Q: The target is a Transcriptional regulator MarR family protein from Eubacterium, and the binder is a nanobody. Both chains are numbered sequentially from their first residue.

Target sequence: MENRRIIRDMHCVSNKLSRQLDNLLSTQGITHMQFAILSFITRSTNDGKDVFQKNLEISFDIRPSSVSSILSLMEEKKLIKRVSVKNDARLRKIILTKEGSKKYDDVHAKVIMFENKIKSLFSDDEIKVFFNVLDKLYDYTEE

Starting nanobody sequence: DVQLVESGGGLVQPGGSLRLSCAASESTFSRDTMAWYRQGPGEQRELVAVILIRGSAGYADSVKGRFTISRDNAKNMVYLLMSNLRPEDTAVYYCNRVYYDPWGQGTQVTVSS

In silico complex, binder last:
Amino acid sequence: MENRRIIRDMHCVSNKLSRQLDNLLSTQGITHMQFAILSFITRSTNDGKDVFQKNLEISFDIRPSSVSSILSLMEEKKLIKRVSVKNDARLRKIILTKEGSKKYDDVHAKVIMFENKIKSLFSDDEIKVFFNVLDKLYDYTEE
Amino acid sequence: DVQLVESGGGLVQPGGSLRLSCAASESTFSRDTMAWYRQGPGEQRELVAVILIRGSAGYADSVKGRFTISRDNAKNMVYLLMSNLRPEDTAVYYCNRVYYDPWGQGTQVTVSS
């Protein structure tokens, strides 16, 4: 009971859950950042938005050289490709290949099951309270 | 409005098999990640299996290797083939989009020892 602190306990639990997720992703041959990029491209494409390297740099708050390295590896794995944009030959958008879409879907299905396993620890009322608390913290940090 | 009609439940002996069907009345619904859930007596509803539009599937540990989820996008159908059934599998089974309200009536599966 002593030493229950919001920041410390949230950090500890988040780290442990992140390790479990990373272990899951590792069994699928994909890193956390590669999965995050696949997810970003999928969501953006569903919203009718093209994805460029700059979008990844901004969204993930990482250096251009780091994004470039990650994208090069993902391209070597045939998860993504770059295609020319109409009327701008210097600008290339990033899309998932068929292999990349399949990989994302396979991994995503497993991540959904992982997330649900965690949710099954709680009642519906507990989940509602939990996300209400998280929403308050989110609002606090956005002011 | 989206309607889901679950069917194929029944009484079966341990070790038996059943095939559940889910007919979606709205084609938009079949384009999403679909799932089978179940709720046993006095238990909370749990996610049993998911299937993405292109056929990738995920399963709860309790059913992995025994259950198979599939979909027919042209017919807006989702299926759950349940094999080697156990008394613990007794539940009302529901088909739905992942994390979506409202729920259909479900279909009862009873595995009687």
């Amino acid at each position: 009971m002593e030493n229950r602190r919001i920041i410390r306990d949230m950090h500890c639990v988040s780290n442990k859950l992140s390790r479990q997720l990373d272990n899951l992703l590792s069994t699928q041959g994909i890193t956390h950042m590669q999965f995050a990029i696949l997810s970003f491209i999928t969501r953006s494409t569903n919203d009718g938005k093209d994805v460029f390297q700059k979008n990844l740099e901004i969204s993930f708050d990482i250096r251009p050289s780091s994004v470039s390295s990650i994208l090069s590896l993902m391209e070597e794995k045939k998860l993504i490709k770059r295609v020319s944009v109409k009327n701008d030959a210097r600008l290339r958008k990033i899309i998932l290949t068929k292999e990349g879409s399949k990989k994302y879907d396979d991994v995503h299905a497993k991540v959904i099951m992982f997330e649900n396993k965690i949710k099954s620890l709680f009642s519906d009322d507990e989940i509602k309270v939990f996300f209400n608390v998280l929403d308050k913290l989110y609002d606090y940090t956005e002011e | 409005d989206v309607q889901l009609v679950e069917s194929g439940g029944g009484l079966v002996q341990p070790g038996g098999s059943l095939r559940l069907s889910c007919a979606a009345s709205e084609s938009t619904f079949s384009r999403d990640t679909m799932a089978w859930y179940r709720q046993g007596p006095g238990e909370q509803r749990e996610l049993v299996a998911v299937i993405l539009i292109r056929g990738s599937a995920g399963y709860a540990d309790s059913v992995k290797g025994r259950f198979t989820i599939s979909r027919d996008n042209a017919k807006n159908m989702v299926y759950l083939l349940m094999s080697n059934l156990r008394p613990e599998d007794t539940a009302v089974y529901y088909c739905n989009r992942v994390y979506y309200d409202p729920w259909g009536q479900g279909t009862q599966v009873t595995v009687s020892s």

Structures and outcomes alike are computed here; none of them has been measured in an experiment.

The first candidate carries two substitutions in CDR2 of the starting design, A57L and Y59N. What do those residues do, and how does the candidate fare?

A: Both sit at the edge of the contact: the binder's Ala57 grazes the target's Ala109, and its Tyr59 grazes Met113. The candidate is predicted to bind about as well as the starting design, which stays the best design so far. Leu57 and Asn59 touch the same two residues just as lightly. Changing side chains that contribute so little probably leaves little to gain or lose.

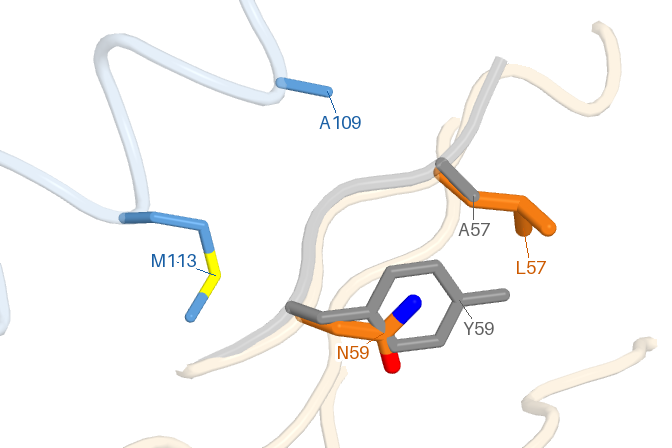
Close-up of A57L and Y59N beside the target's Ala109 and Met113, with the old side chains in gray, the new ones in orange and the target's residues in blue. Each close-up shows one of several predicted models, with close polar atoms joined by dashes; the text goes by what most predictions agree on, which may be fewer bonds.

Q: Next, L52Q joins A57L, again on the starting design. What is Leu52 doing before the change?

A: Leu52, in CDR2, lies against the target's Asp105 and Ala109, while Ala57 only grazes Ala109. This candidate is expected to be a much weaker binder, so it is set aside. The model does not settle on a reliable placement for it, and no new contacts can be read. A57L also appears in the previous, neutral candidate, which turns suspicion towards L52Q. Swapping a greasy side chain for a polar one beside Ala109 may be costly, though the pair is not separated here.

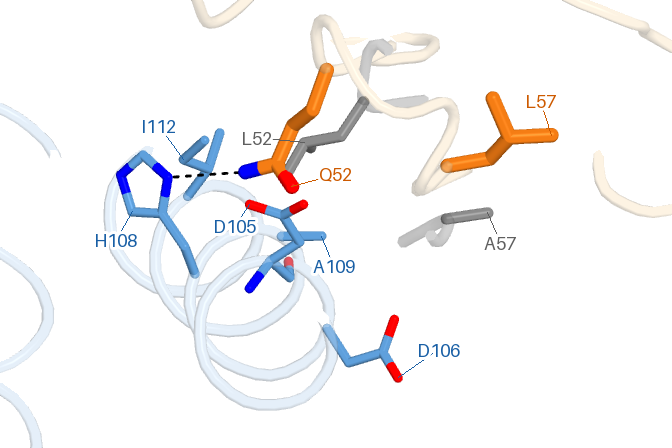
Close-up of L52Q and A57L, with the target's Asp105, Asp106, His108, Ala109 and Ile112.

Q: Now a single substitution, G58A, still on the starting design. What does one methyl group do at that spot?

A: Gly58 is in CDR2, just brushing the target's Ala109 and Met113. With alanine there, the candidate outperforms the starting design in silico and becomes the best design so far. Ala58 now rests firmly against Ala109, Lys110 and Met113. The binder's Val98 also reaches Ile112, while Ser56 loses a hydrogen bond to the backbone of Asp106. The likely reason is simple: a small nonpolar group adds contact where glycine has no side chain to offer.

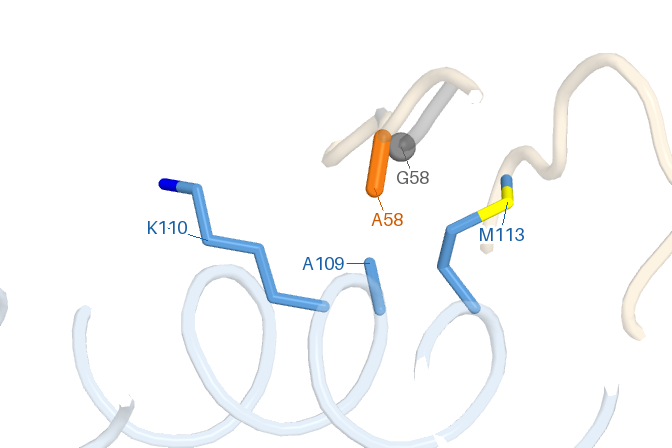
Close-up of G58A, with the target's Ala109, Lys110 and Met113.

Q: With Ala58 kept, the next candidate combines S56K in CDR2 with Y99S in CDR3. What do the old residues contribute?

A: Ser56 sits against the target's Asp105 and Asp106 and hydrogen-bonds to Asp106; Tyr99 lies against Lys119. Predicted binding is level with the best design so far, which remains in place. Lys56 forms a salt bridge with Asp106, as suits a positive side chain near two acids, but Ser99 merely grazes Lys119, and Val50 loses its contact with Ala109. Gains and losses may offset each other, though the pair cannot be split.

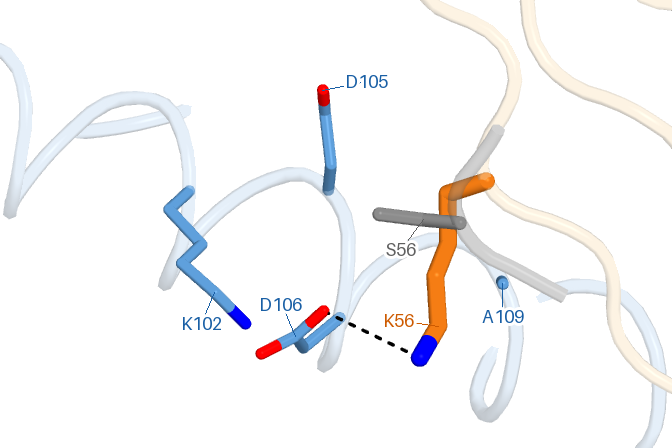
Close-up of S56K, with the target's Lys102, Asp105, Asp106 and Ala109.

Q: Another candidate changes three residues at once: R54Q and S56D in CDR2, and Y99F in CDR3. What is at stake?

A: Arg54 makes a salt bridge with the target's Asp105, Ser56 contacts Asp105 and Asp106, and Tyr99 lies against Lys119. Together the three substitutions are expected to hurt badly, and the best design so far is unchanged. There is no dependable model of the new interface to inspect. One plausible factor is charge: the set removes a positive side chain and adds a negative one close to two target acids. How much each substitution matters remains open.

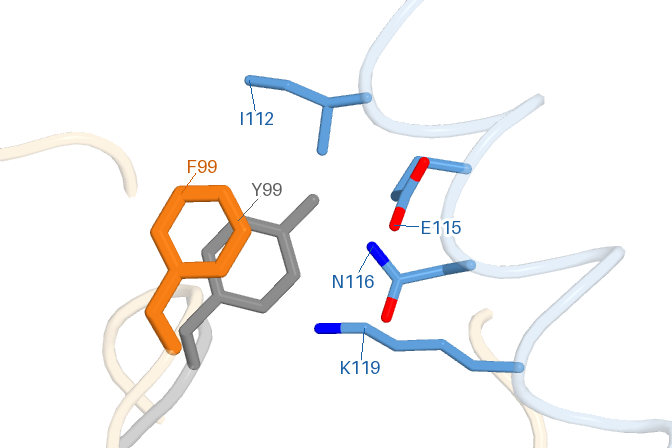
Close-up of Y99F, with the variant laid onto the earlier design's pose, near the target's Ile112, Glu115, Asn116 and Lys119.

Q: What if Arg54 becomes aromatic instead, with R54Y paired with Y99S?

A: Again the starting point is Arg54 in its salt bridge with the target's Asp105, and Tyr99 against Lys119. The candidate underperforms the best design so far in silico and is not carried forward. Tyr54 only skims Asp105, whereas Ser99 picks up a hydrogen bond to Lys119. Y99S was also part of the neutral pair with S56K, so the loss of the charge pairing at position 54 is the likelier weakness, but that remains an inference.

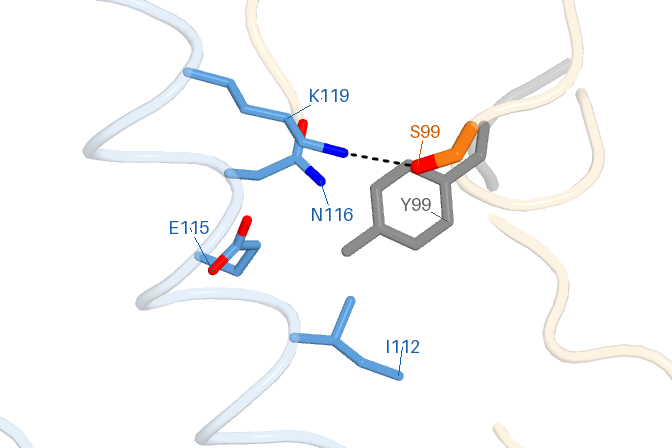
Close-up of Y99S, with the target's Ile112, Glu115, Asn116 and Lys119.

Q: The next candidate enlarges two neighbours in CDR3, V98F and Y99W. What do they touch?

A: Val98 rests on the target's Ile112 and Tyr99 on Lys119. With both enlarged, the candidate is expected to be a weaker binder, and the best design so far stands. Phe98 and Trp99 keep those same contacts. Elsewhere, Val50 shifts from Ala109 to Ile112, and Leu52 gains His108. Extra bulk may disturb the neighbouring fit, but the contacts alone do not explain the drop.

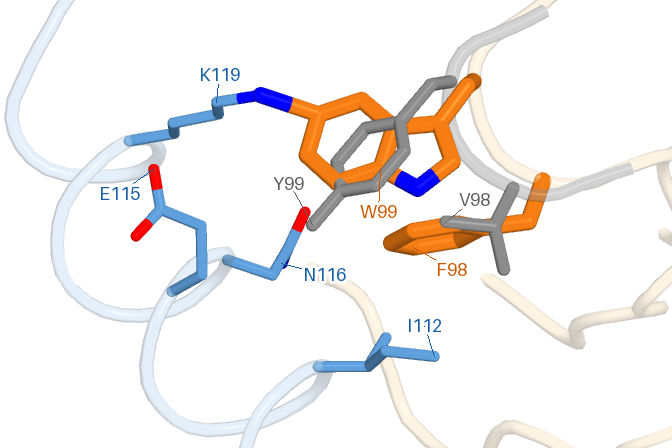
Close-up of V98F and Y99W, with the target's Ile112, Glu115, Asn116 and Lys119.

Q: Here two aliphatic residues in CDR2 are reshaped, V50L and L52I, alongside Y99N in CDR3. How do the old and new versions compare?

A: Val50 sits on the target's Ala109, Leu52 on Asp105 and Ala109, and Tyr99 on Lys119. No real change in binding is predicted, so the best design so far keeps its place. Leu50 spreads over Ala109, Ile112 and Met113, and Ile52 holds the contacts of Leu52. Asn99 touches Asn116 and Lys119 only lightly, and Val98 loses Ile112. Positions 50 and 52 seem to tolerate a different aliphatic shape, at least in this combination.

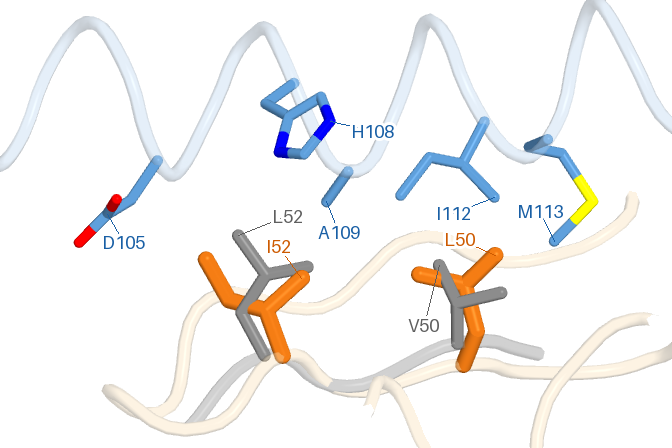
Close-up of V50L and L52I, with the target's Asp105, His108, Ala109, Ile112 and Met113.

Q: Position 54 is now changed alone, with R54L. What replaces the salt bridge?

A: Arg54 pairs with the target's Asp105 before the change. Predicted binding is about the same without it, and the best design so far still has arginine here. Leu54 lies against Ser101 and Asp105, and its backbone hydrogen-bonds to Lys102 and Asp105. Those contacts may make up for the lost charge pairing, so a salt bridge does not appear to be essential at this position.

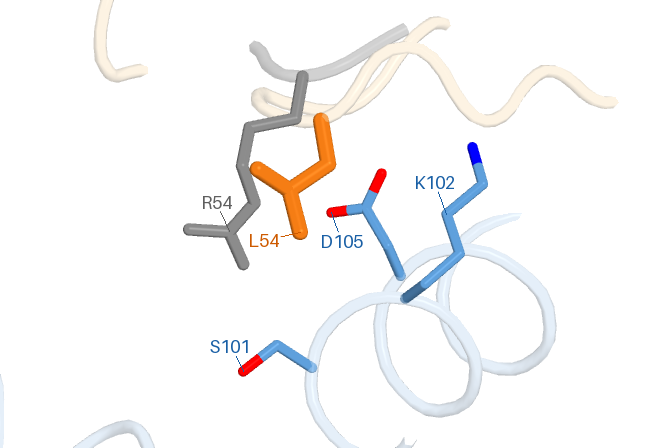
Close-up of R54L, with the target's Ser101, Lys102 and Asp105.

Q: The next candidate has R54L again, now with T33I in CDR1 and S56G in CDR2. What do the other two residues do beforehand?

A: Thr33 just grazes the target's Ile112, and Ser56 contacts Asp105 and Asp106, with a hydrogen bond to Asp106. Arg54 still has its salt bridge with Asp105. The trio is expected to help, and it becomes the best design so far, on top of Ala58. Ile33 now sits against Ile112, nonpolar against nonpolar. Leu54 covers Ser101, Lys102 and Asp105, and the backbones of residues 54, 55 and 56 all hydrogen-bond to Asp105. R54L alone was neutral, so the gain probably needs T33I, S56G or the combination; which one is unresolved.

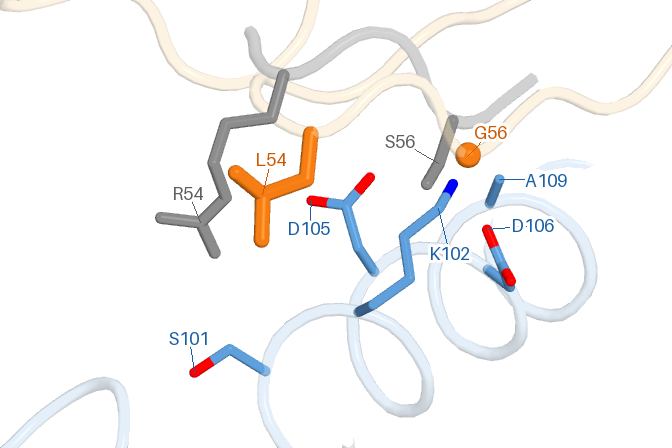
Close-up of R54L and S56G, with the target's Ser101, Lys102, Asp105, Asp106 and Ala109.

Q: On that new design, three CDR2 residues change together: L52V, I53R and Y59R. What are they touching?

A: Leu52 lies against the target's Asp105, His108 and Ala109; Ile53 skims Asp105, and Tyr59 skims Met113. The candidate is expected to be a weaker binder and is dropped. The shorter Val52 no longer reaches His108, and Leu54 loses its contacts with Lys102. Arg53 and Arg59 touch no more than their predecessors did. Less nonpolar surface at position 52 may contribute, but the three effects are not separated.

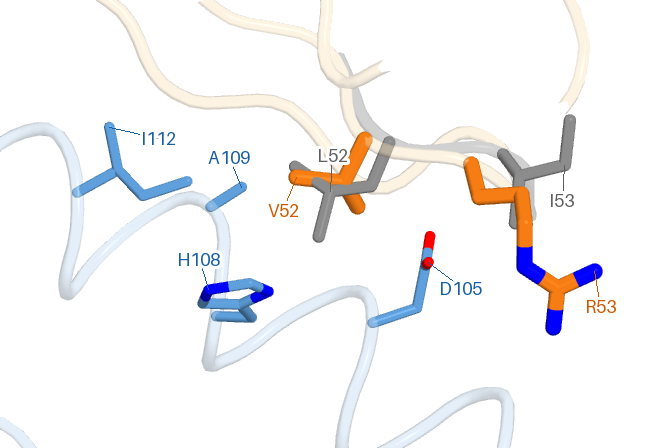
Close-up of L52V and I53R, with the target's Asp105, His108, Ala109 and Ile112.

Q: I33V is a small trim in CDR1, tested alone. Does the lost methylene matter?

A: Ile33 rests on the target's Ile112, and so does Val33. The two are predicted to bind about equally well, and the best design so far keeps isoleucine. Both are nonpolar and branched, which probably suffices beside Ile112.

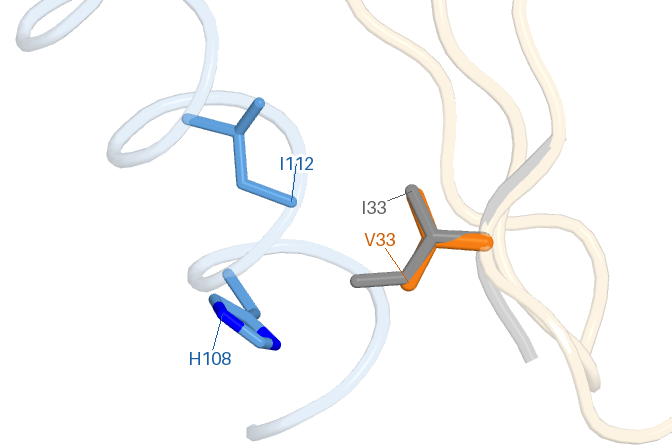
Close-up of I33V, with the target's His108 and Ile112.

Q: Next come D32Q in CDR1 and G55T in CDR2. Do these residues contact the target at all?

A: Asp32 has no steady contact with it, while the backbone of Gly55 hydrogen-bonds to Asp105. The pair is expected to hurt severely, leaving the best design so far as it was. Yet Gln32 is equally free of contacts, and Thr55 keeps the backbone hydrogen bond. The listed contacts therefore give no explanation, and neither substitution can be singled out.

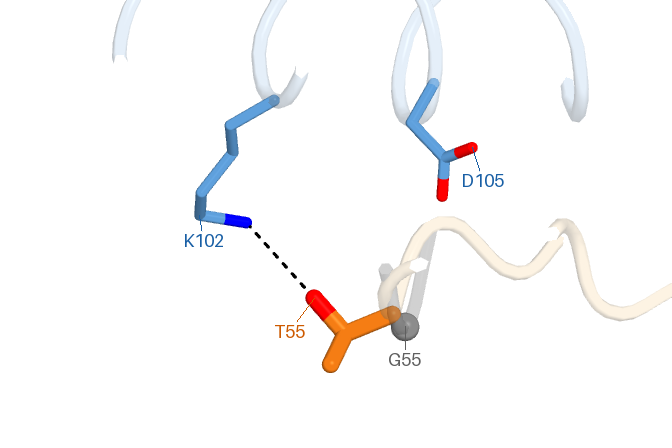
Close-up of G55T, with the target's Lys102 and Asp105.

Q: What about L52I, L54R and A57W, all in CDR2?

A: Leu52 covers the target's Asp105, His108 and Ala109. Leu54 lies on Ser101, Lys102 and Asp105 with backbone hydrogen bonds to the last two, and Ala57 grazes Ala109 and Lys110. This candidate underperforms the best design so far by a wide margin in silico, and is rejected. Ile52 keeps its contacts, but Arg54 merely skims Ser101 and Asp105, without a salt bridge. The backbone hydrogen bonds from residues 54, 55 and 56 to Asp105 vanish, as does the salt bridge between the binder's Asp61 and the target's Lys117. Trp57 touches no more than alanine did, and its bulk may be part of the problem.

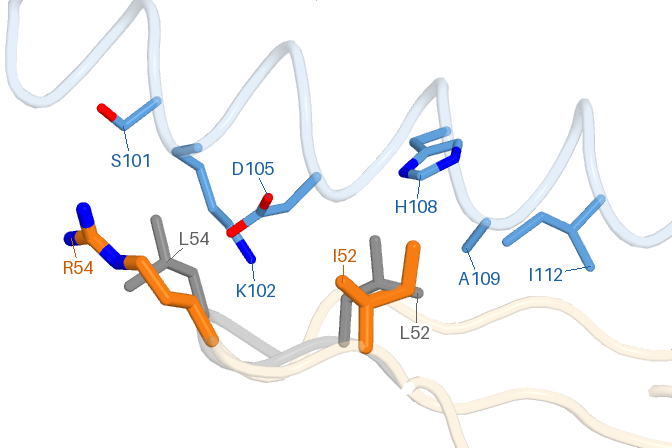
Close-up of L52I and L54R, with the target's Ser101, Lys102, Asp105, His108, Ala109 and Ile112.

Q: Two small residues in CDR2 now become serine, G56S and A58S. What changes at the surface?

A: Gly56 offers a backbone hydrogen bond to the target's Asp105, and Ala58 rests on Ala109 and Lys110. The candidate is expected to be a far weaker binder, and the best design so far holds. That is surprising on contacts alone: Ser56 gains hydrogen bonds to Lys102, Asp105 and Asp106, and Ser58 adds Met113. Leu54 does lose Lys102. A polar group at position 58 may suit this nonpolar patch less well, but the contacts do not settle it.

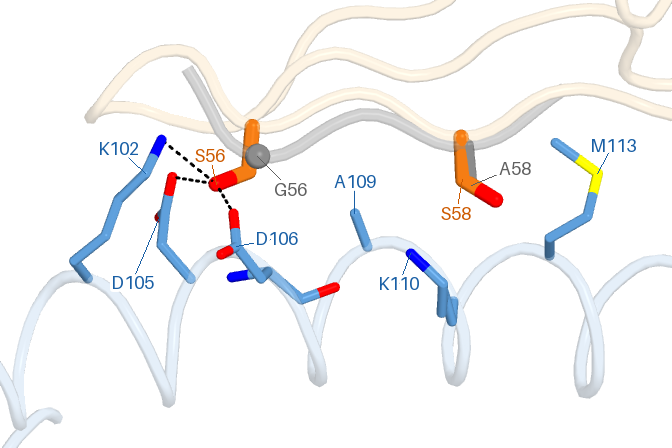
Close-up of G56S and A58S, with the target's Lys102, Asp105, Asp106, Ala109, Lys110 and Met113.

Q: V50E puts a charge in CDR2, as a single substitution. What surrounds Val50?

A: It sits against the target's Ala109 and Ile112. Glutamate is expected to make the binder much weaker, and valine stays. The model gives no trustworthy placement for the new interface. Because this substitution stands alone, the predicted loss belongs to it, and a charged group facing a nonpolar patch is the likely reason.

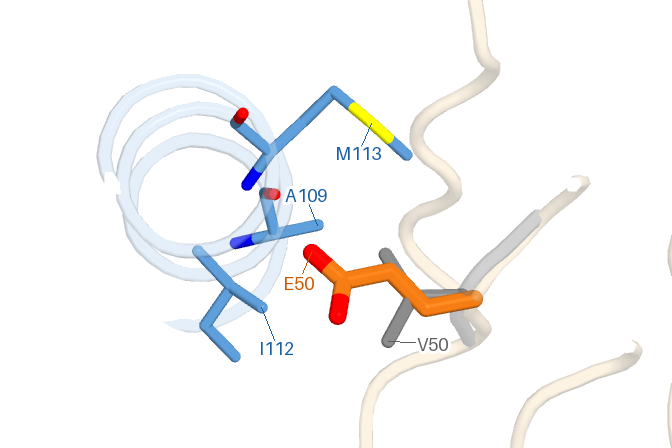
Close-up of V50E, with the variant laid onto the earlier design's pose, near the target's Ala109, Ile112 and Met113.

Q: The next pair is I53K in CDR2 and V98L in CDR3. What do the old residues offer?

A: Little: Ile53 skims the target's Asp105, and Val98 has no steady contact in the current design. The pair outperforms its parent in silico and becomes the best design so far. The backbone of Lys53 hydrogen-bonds to Asp105, and Leu98 reaches Ile112. The longer nonpolar side chain at position 98 plausibly helps, but the two contributions are not isolated.

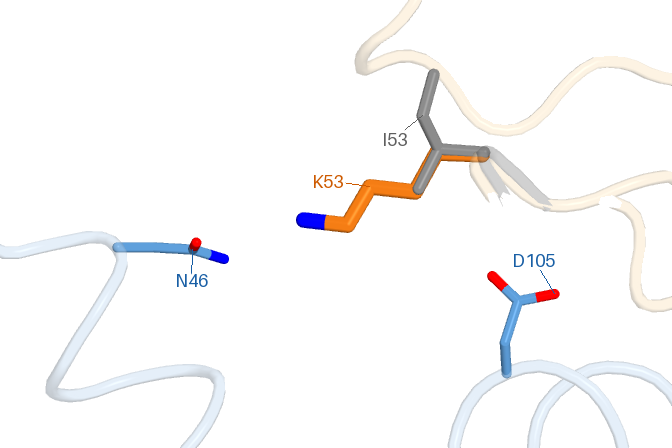
Close-up of I53K, with the target's Asn46 and Asp105.

Q: On that design, L54H is combined with L98T and Y99F. What do these three positions hold?

A: Leu54 covers the target's Ser101, Lys102 and Asp105, with backbone hydrogen bonds to the latter two. Leu98 rests on Ile112, and Tyr99 skims Ile112 and Lys119. The candidate is expected to be much weaker and is not adopted. His54 gains a side-chain hydrogen bond to Asp105 but loses Lys102; Thr98 loses Ile112, and Phe99 only skims Lys119. Losing nonpolar contact at position 98 is a plausible contributor, with the shares unknown.

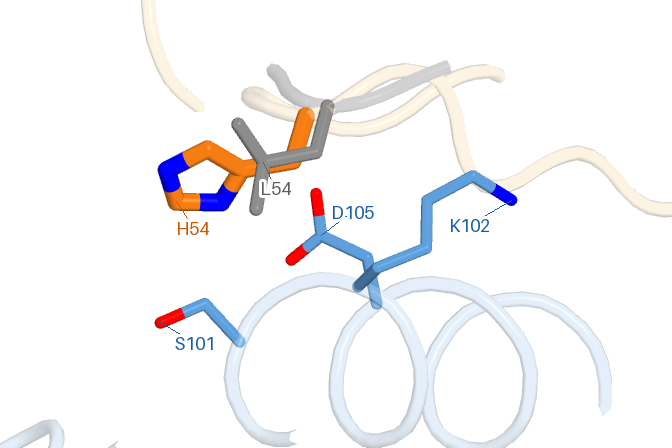
Close-up of L54H, with the target's Ser101, Lys102 and Asp105.

Q: Which design is best overall, and what separates it from the start?

A: It is the one with I53K and V98L added to T33I, R54L, S56G and G58A. It is expected to be a much stronger binder than the starting design.

Final nanobody sequence: DVQLVESGGGLVQPGGSLRLSCAASESTFSRDIMAWYRQGPGEQRELVAVILKLGGAAYADSVKGRFTISRDNAKNMVYLLMSNLRPEDTAVYYCNRLYYDPWGQGTQVTVSS

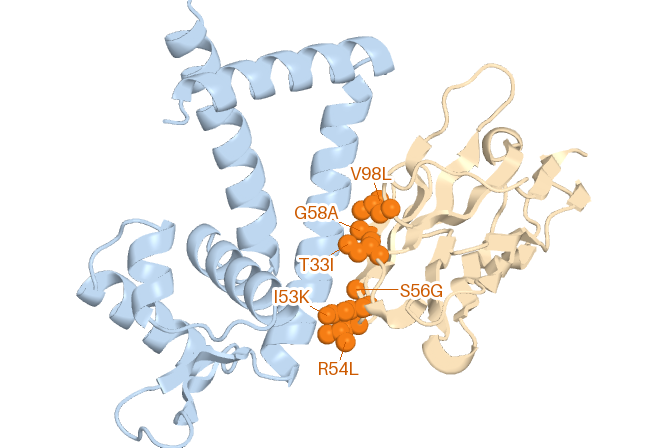
The whole final complex, with the target in pale blue, the binder in pale orange and the side chains that differ from the start as orange spheres.

Q: What, then, does this target want from a binder?

A: The predictions favor a nonpolar core facing the target's Ala109, Ile112 and Met113. Position 50 should be aliphatic: valine works, leucine is tolerated in combination, and glutamate alone is predicted to be very damaging. Position 52 also favors an aliphatic side chain, with leucine the safest choice; glutamine appears only in a poor pair. Isoleucine or valine serves at position 33, alanine improves on glycine at 58, and leucine at 98 reaches Ile112 in the final design. Leu47, never varied, lies against Met113 and Asn116.

Around the target's Asp105, the final design relies on backbone hydrogen bonds from residues 53 to 56. Leucine at 54 and glycine at 55 and 56 accompany that arrangement, and lysine at 53 belongs to a favorable pair. Arginine at 54 did equally well in the earlier design, but its return later came in a poor trio. Asp61, also never varied, pairs with Lys117.

What to avoid is a charge in the nonpolar core and, more tentatively, added negative charge near Asp105 and Asp106, or large side chains at the edges. Position 99 remains unclear, since it was never changed alone. More contacts do not guarantee a better prediction either, as the serine pair at 56 and 58 shows.